# Substitutions in a minibinder against a probable chorismate pyruvate-lyase

The starting design is an 89-residue minibinder that sits against the β-strands of its target, a probable chorismate pyruvate-lyase from Halothiobacillus sp. All structures and binding effects described here are computed predictions, not measurements.

Starting design: MEELKERLYKKWKPKIEKFLKSKGYKNIKILPVIPWFDKLALDFDFIDKDGKKKVGRLYFKNGKIVDYASANEDALKFLKKLFLEDKLQ

Target: MNHKRSLPAWRIPRALRPFVLERGSLTAKLNAACTNGEIRVRVLREGWGWATAEEYRRLSLKSARMWIREVELYCDNQCWVYARSLTPPATYRRLRQRFNTLGNRPLGELLFKWRGQQRGAIDIRLNHGRIERSSCFTIFGYPLWVSETFAFTDSPGQNG

Structure prediction before any mutation:
Amino acid sequence: MNHKRSLPAWRIPRALRPFVLERGSLTAKLNAACTNGEIRVRVLREGWGWATAEEYRRLSLKSARMWIREVELYCDNQCWVYARSLTPPATYRRLRQRFNTLGNRPLGELLFKWRGQQRGAIDIRLNHGRIERSSCFTIFGYPLWVSETFAFTDSPGQNG
Amino acid sequence: MEELKERLYKKWKPKIEKFLKSKGYKNIKILPVIPWFDKLALDFDFIDKDGKKKVGRLYFKNGKIVDYASANEDALKFLKKLFLEDKLQ
């Protein structure tokens, strides 16, 4: 597949770089930045569905229905991050108990607590003018993809 | 654009409120239409029969519903119905 390179760090707004390039828990970093409150999660969608054609190409996914979870992370009343995860059926079956007990918690926060997890490279692109990062996590070799799109162009927690 | 947001809010709020009230859901809030990437979005919040906070969303492009979302099954089915009806208009 002829894939364009990930955006280089200098093309990421300087105030966003610590968040976009965070290889650990983004949610923990956002909580620390949310001085007026803790990060609140709104679960917009969760269930079986098809990824977009663009996602299948860009992420080199096998053509299959995915367990799709979409959430928005808020500081107070301001959305800071839109997150979308794509979990293949085999990965979902392996991790079904964990998904069934996830509730309103962000998947990205819990991934770092799971034994046997590894995070691939962080791929960075523009998504309708917003910085989006994507990576593949593997849990005992079972992959899933997480994308986070930042709803702001400067450092979160400065203003609303 | 502000006129379009207000028209979409006024058009869809009554149908969403009627549905949610018919299910006996509580703390119903229909939020103003806001931009969402290349679309507009209309959110609503409610408390379901199990006492859990839930949300639903309609997405618009060019004044038409193009997508919808909810983790509440009844709301999701209702939003799908609205989407299909809007396509017939």
């Amino acid at each position: 597949m002829n894939h364009k390179r990930s955006l280089p760090a200098w093309r990421i707004p300087r105030a966003l770089r610590p968040f976009v390039l965070e290889r650990g828990s983004l949610t923990a970093k956002l909580n620390a930045a949310c001085t007026n409150g803790e990060i609140r999660v709104r679960v917009l969608r969760e269930g079986w569905g098809w990824a977009t054609a663009e996602e299948y190409r860009r992420l080199s996914l096998k053509s299959a229905r995915m367990w799709i979870r979409e959430v928005e992370l808020y500081c107070d009343n301001q959305c800071w991050v839109y997150a979308r995860s794509l979990t293949p059926p085999a990965t979902y079956r392996r991790l079904r108990q964990r998904f069934n007990t996830l509730g309103n918690r962000p998947l990205g926060e819990l991934l770092f607590k799971w034994r046997g997890q590894q995070r691939g490279a962080i791929d960075i692109r523009l998504n309708h003018g917003r910085i989006e990062r994507s990576s593949c996590f593997t849990i005992f070799g079972y992959p899933l993809w997480v994308s986070e799109t930042f709803a702001f162009t400067d450092s979160p927690g400065q203003n609303g | 654009m502000e006129e379009l947001k207000e028209r979409l809010y006024k058009k869809w709020k009554p149908k969403i409120e009627k549905f949610l009230k018919s299910k006996g859901y509580k703390n119903i809030k229909i939020l103003p239409v806001i931009p969402w990437f290349d679309k507009l979005a209309l959110d609503f919040d409610f408390i379901d029969k199990d006492g859990k906070k839930k949300v639903g969303r309609l997405y618009f492009k060019n004044g038409k519903i193009v997508d919808y979302a909810s983790a509440n099954e009844d709301a999701l089915k209702f939003l799908k119905k609205l989407f299909l009806e809007d396509k017939l208009q």

Binder Ser70 makes a backbone-to-backbone hydrogen bond with target Leu44, and the backbone of binder Tyr68 bonds to target Arg45. Salt bridges link binder Asp43 and Asp45 to target Arg42, binder Asp67 to target Arg45, and binder Arg57 to target Glu72. Binder Val55, Arg57 and Ala69 rest along the target strand carrying Arg42, Leu44 and Arg45.

In a second patch, binder Trp36 hydrogen-bonds to target Glu72 and lies against target Tyr82. Binder Phe37 meets target His128, Arg130 and Thr149, while binder Asp38 also touches that histidine.

## 1. Arg57Lys + Ala69Gln

With Arg57Lys + Ala69Gln, the design is predicted to bind worse than the start, which remains the current lead. Binder Arg57 originally lies against target Leu44 and pairs with target Glu72, while binder Ala69 meets target Arg45. The variant has no reliable placement. Lysine keeps the charge but lacks arginine's flat guanidinium group, and glutamine adds bulk, so either could be responsible.

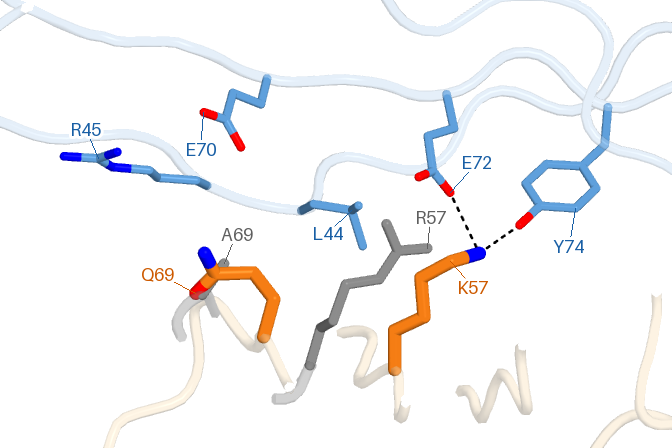
Arg57Lys + Ala69Gln near target Leu44, Arg45 and Glu72, with old side chains in gray, new ones in orange and target residues in blue. Throughout, dashed lines are the polar contacts of just the one model drawn; the text counts only contacts that most of the models share.

## 2. Arg57Phe

The predicted effect of Arg57Phe, judged against the current lead, is reduced binding. Phenylalanine could in principle cover target Leu44, but it cannot replace the salt bridge to target Glu72. That loss is a plausible cause, although the new contacts are too uncertain to interpret.

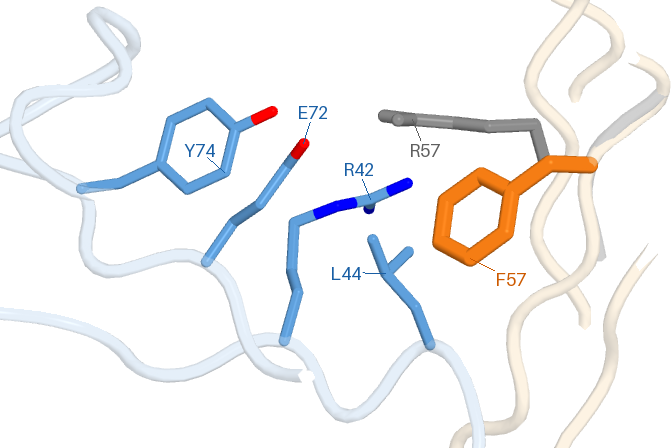
Arg57Phe overlaid on the earlier pose, with target Arg42, Leu44, Glu72 and Tyr74.

## 3. Phe37Pro

Phe37Pro is computed to destabilize the complex. Proline removes the aromatic ring that meets target His128, Arg130 and Thr149, and it constrains the binder loop. Either may explain why no dependable binding mode emerges.

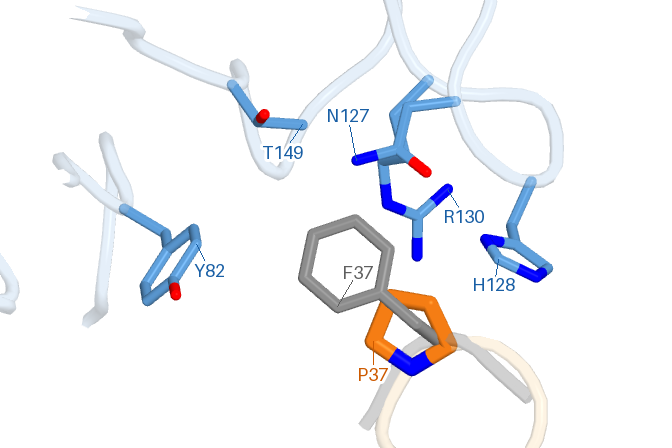
Phe37Pro overlaid on the earlier pose, near target His128, Arg130 and Thr149.

## 4. Glu73Pro

Introducing Glu73Pro gives a far stronger predicted binder, which becomes the current lead. Position 73, in the binder's second helix, has no persistent target contact as either residue. Elsewhere, binder Val55 loses its contact with target Leu44. The contacts do not explain the gain, though proline might stiffen the backbone just after the binder loop carrying Ser70.

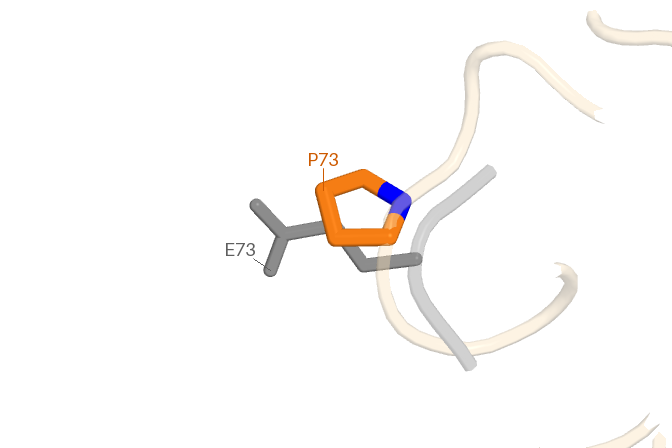
Glu73Pro, with no target residue near enough to draw.

## 5. Phe37Tyr

The net prediction for Phe37Tyr is much poorer binding. In the current lead, the phenyl ring rests against target Arg130 and Thr149, whereas the tyrosine variant cannot be placed reliably. Only a hydroxyl is added, which suggests that the site has little room for it or cannot satisfy its hydrogen bonding.

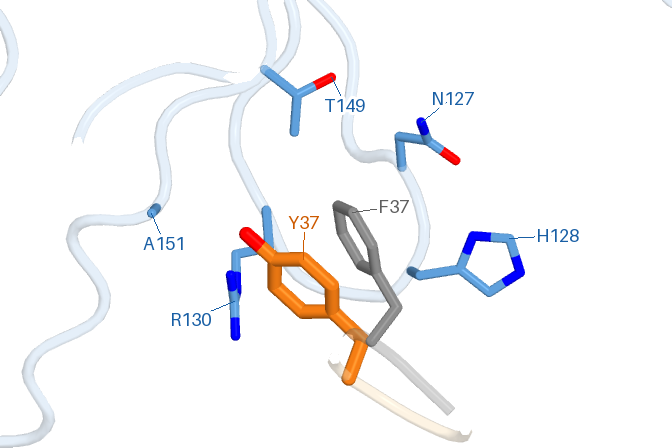
Phe37Tyr superposed on the earlier pose, near target His128, Arg130, Thr149 and Ala151.

## 6. Ile47Lys + Ala71Gly

Against the current lead, Ile47Lys + Ala71Gly is predicted to make a far poorer binder. Binder Ile47, in the third strand, has no lasting target contact, while loop residue Ala71 leans on target Arg45. The new pose is unresolved. Glycine removes a contacting methyl group and lysine might disturb the binder's own packing, but the effects cannot be separated.

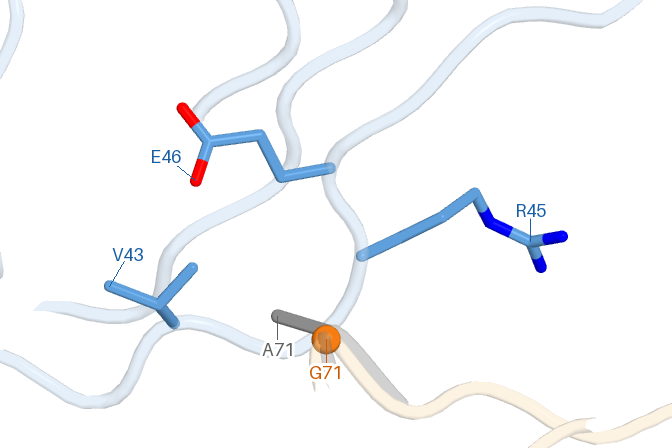
Ala71Gly superposed on the earlier pose, with target Val43, Arg45 and Glu46.

## 7. Asp43Gln + Ala71Leu

As for Asp43Gln + Ala71Leu, the design is expected to bind far worse. Glutamine removes the charge that pairs binder Asp43 with target Arg42, and leucine may crowd the spot where binder Ala71 meets target Arg45. No clear pose results, and neither substitution can be blamed alone.

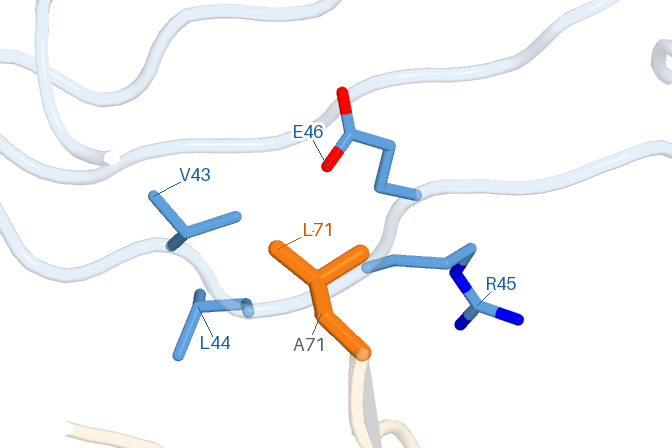
Ala71Leu overlaid on the earlier pose, with target Val43, Leu44, Arg45 and Glu46.

## 8. Lys53Arg + Ala69Lys

The modelled effect of Lys53Arg + Ala69Lys is a large reduction in binding. Binder Lys53 only grazes target Asn104, whereas binder Ala69 fits against target Leu44 and Arg45. A long cationic chain beside that arginine could be unfavorable, but the paired change and an uncertain pose leave the cause open.

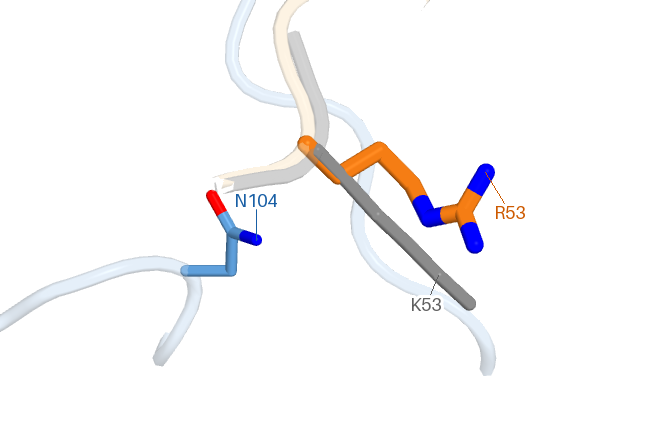
Lys53Arg overlaid on the earlier pose, with target Asn104.

## 9. Arg57Phe

Arg57Phe, now made alongside the retained Pro73, is predicted to destabilize the complex greatly. Binder Arg57 here sits near the like-charged target Arg42 while engaging target Leu44 and Glu72. The variant again lacks a settled pose, suggesting that those contacts are worth more than any relief from repulsion.

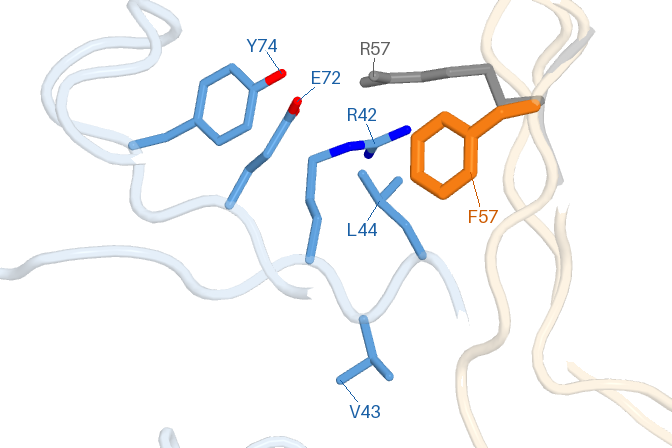
Arg57Phe superposed on the earlier pose, near target Arg42, Leu44 and Glu72.

## 10. Tyr59Gln

Swapping in Tyr59Gln yields a weaker predicted binder. The tyrosine, on the binder's fourth strand, brushes target Leu44, and glutamine keeps no regular target contact. Binder Val55 regains its contact with that leucine, so the contacts offer no clear explanation. The ring may help support neighboring binder side chains.

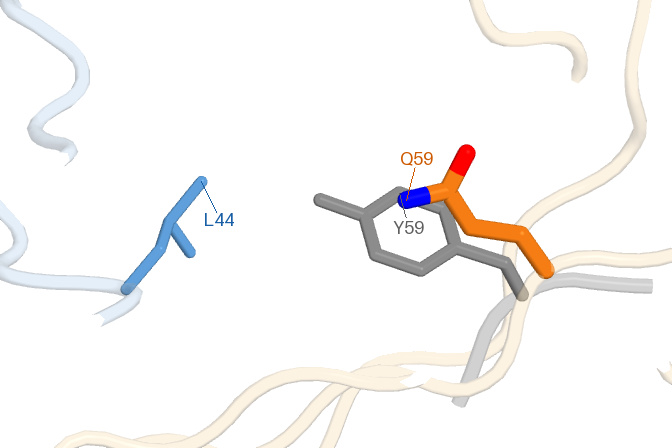
Tyr59Gln beside target Leu44.

## 11. Leu31Phe + Ala69Arg

On balance, Leu31Phe + Ala69Arg leaves predicted binding about the same, and it is not carried forward. Binder position 31 loses a marginal contact with target Arg42. The new Arg69 still lies against target Leu44 and gains a salt bridge to target Glu70, but brings its charge close to target Arg45.

Elsewhere, binder Val55 recovers target Leu44 and binder Arg57 gains a hydrogen bond to target Tyr74. However, target Arg45 loses its salt bridge with binder Asp67 and its bond to the backbone of binder Tyr68. The gains and losses appear to cancel.

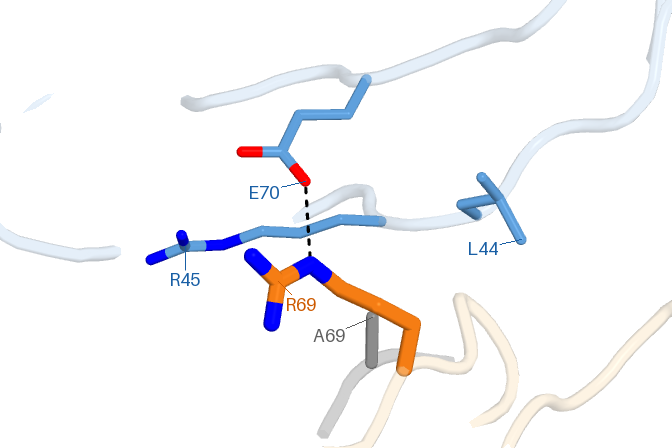
Ala69Arg with target Leu44, Arg45 and Glu70.

## 12. Lys26Glu + Pro35Glu

Against the current lead, Lys26Glu + Pro35Glu is predicted to make a better binder, and both substitutions are retained. Neither binder position, 26 in a loop or 35 in the second strand, holds a target contact before or after, so direct contacts do not explain the result. Added negative charge may suit the arginine-rich site, or removing proline may favor the strand. Neither substitution is tested alone.

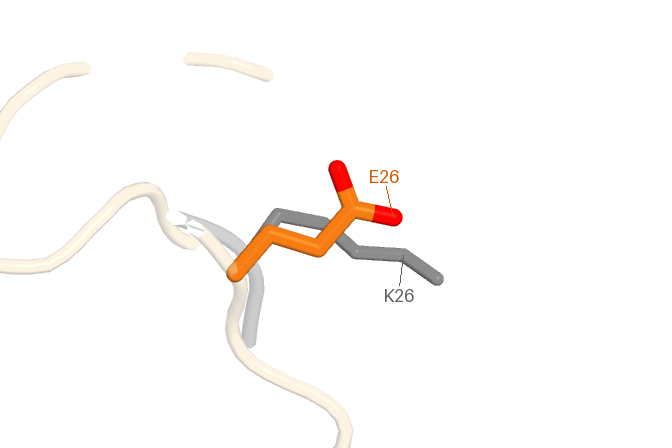
Lys26Glu, with no target residue close enough to show.

## 13. Asp43Ser

With Asp43Ser, the design is predicted to bind far better and becomes the current lead. The aspartate, on the binder's third strand, pairs with target Arg42 but also lies near the like-charged target Glu72. Serine only lightly touches that arginine. Binder Phe37 gains contact with target Tyr82, and binder Arg57 comes close to target Arg42.

A small neutral side chain probably relieves enough repulsion to outweigh the lost salt bridge. Glutamine is also neutral and fares poorly in design 7, but it is larger and is accompanied there by Ala71Leu.

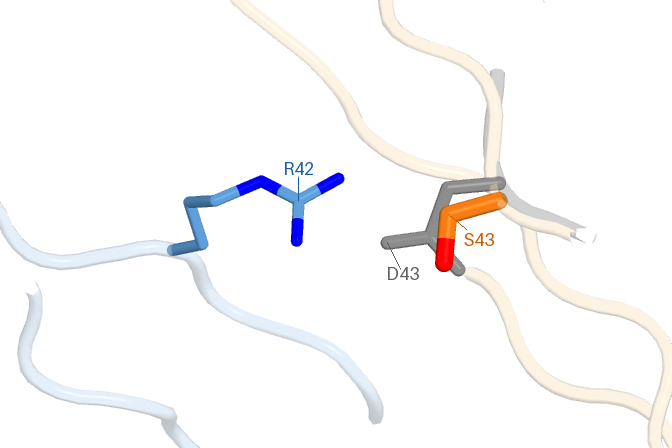
Asp43Ser beside target Arg42.

## 14. Phe37Asn + Ala71Ile

The computed effect of Phe37Asn + Ala71Ile is a large drop in binding. Binder Phe37 now nestles among target Tyr82, Asn127, His128 and Thr149, while binder Ala71 skims target Val43, Leu44 and Glu46. The variant's placement is uncertain. Asparagine offers much less nonpolar surface and isoleucine adds branched bulk, so both may contribute.

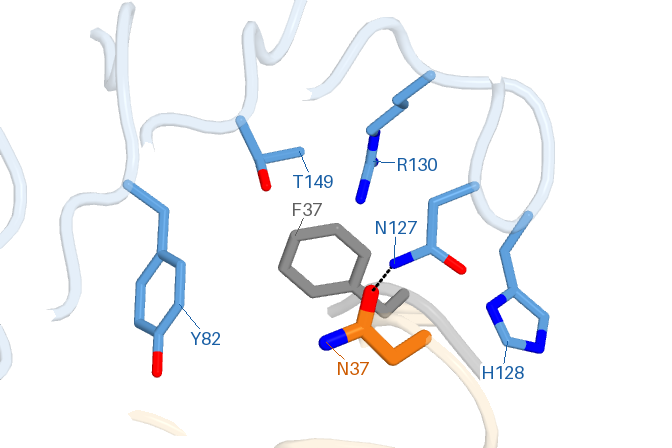
Phe37Asn near target Tyr82, Asn127, His128 and Thr149.

## 15. Tyr68Glu

Tyr68Glu leaves the predicted stability of the complex essentially unchanged, and the current lead keeps its tyrosine. Both residues hydrogen-bond to target Arg45 through the backbone of the binder's fifth strand, which probably explains why this change of side chain matters little.

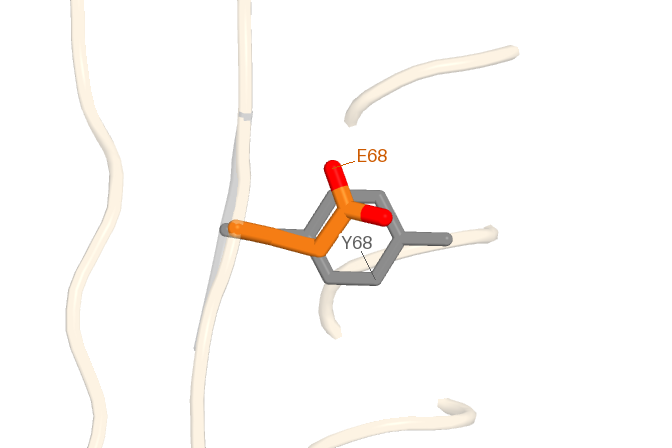
Tyr68Glu, with no target residue near enough to draw.

## 16. Arg57Gln

Introducing Arg57Gln gives a much weaker predicted binder. Glutamine is polar, but shorter than the arginine that lies across target Leu44, and it has no charge to pair with target Glu72. No reliable pose is found, consistent with a need for both reach and positive charge.

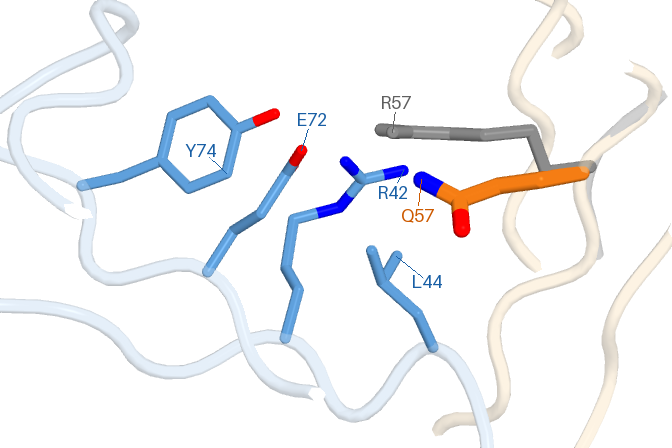
Arg57Gln overlaid on the earlier pose, with target Arg42, Leu44, Glu72 and Tyr74.

## 17. Phe37Thr + Ala71His

The overall prediction for Phe37Thr + Ala71His is far poorer binding. Threonine is unlikely to fill the ring's place among target Tyr82, Asn127, His128 and Thr149. Histidine may be too large where alanine just reaches target Val43, Leu44 and Glu46. The pose is ill-defined, and each substitution's share is unknown.

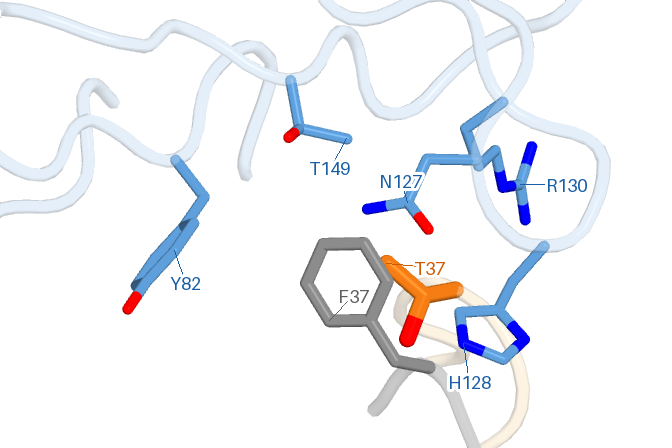
Phe37Thr near target Tyr82, Asn127, His128 and Thr149.

## 18. Val55Ile + Tyr68Phe

Relative to the current lead, Val55Ile + Tyr68Phe is predicted to make a poorer binder. Binder Val55 rests on target Arg42, and isoleucine extends that contact to target Val43 and Leu44. Binder Phe68 keeps the backbone bond to target Arg45. These contacts do not account for the decline, and they show that touching more of the target need not improve a prediction.

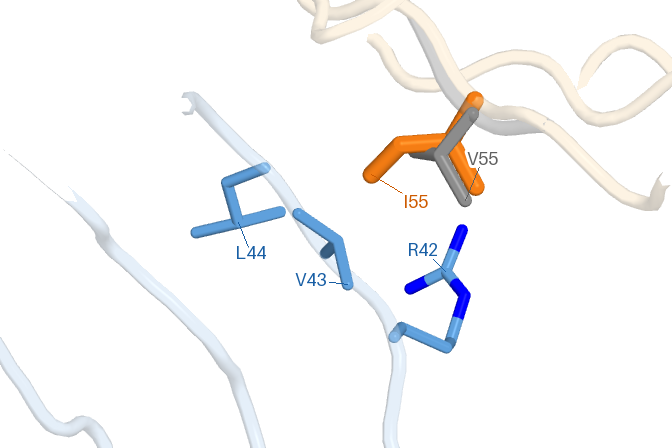
Val55Ile with target Arg42, Val43 and Leu44.

## Final design

The best design overall is design 13, carrying Lys26Glu + Pro35Glu + Asp43Ser + Glu73Pro. It is predicted to bind far better than the start, and its interface is modelled with confidence.

Final sequence: MEELKERLYKKWKPKIEKFLKSKGYENIKILPVIEWFDKLALSFDFIDKDGKKKVGRLYFKNGKIVDYASANPDALKFLKKLFLEDKLQ

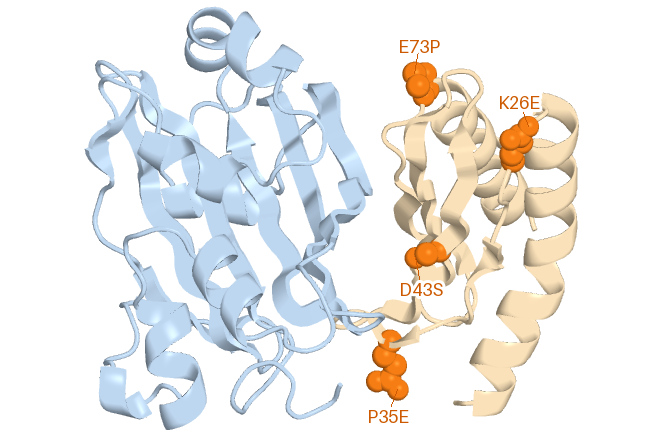
The whole final complex, with the target in pale blue, the binder in pale orange and side chains that differ from the start as orange spheres.

## What the target wants from a binder

The predictions favor phenylalanine at binder position 37, against target Tyr82, Asn127, His128 and Thr149, and arginine at binder position 57, lying over target Leu44 and pairing with target Glu72. Every design replacing either fares worse, even with a similar side chain.

The rest of the favored interface includes binder Trp36 against target Glu72 and Tyr82, binder Asp45 and Asp67 opposite target Arg42 and Arg45 respectively, and the compact binder Val55. The tryptophan and both aspartates are never varied. Binder positions 68 and 70 supply backbone hydrogen bonds, and position 68 accepts glutamate. Alanine is the cautious choice at binder positions 69 and 71, although that evidence comes only from paired substitutions and one design with Arg69 is neutral.

The predictions also favor a small neutral serine at binder position 43, proline at 73 and the glutamate pair at 26 and 35, although only the serine touches the target. They argue against placing aspartate at binder position 43 near target Glu72, exchanging binder Tyr59 for glutamine, and adding bulk simply to reach more of the target.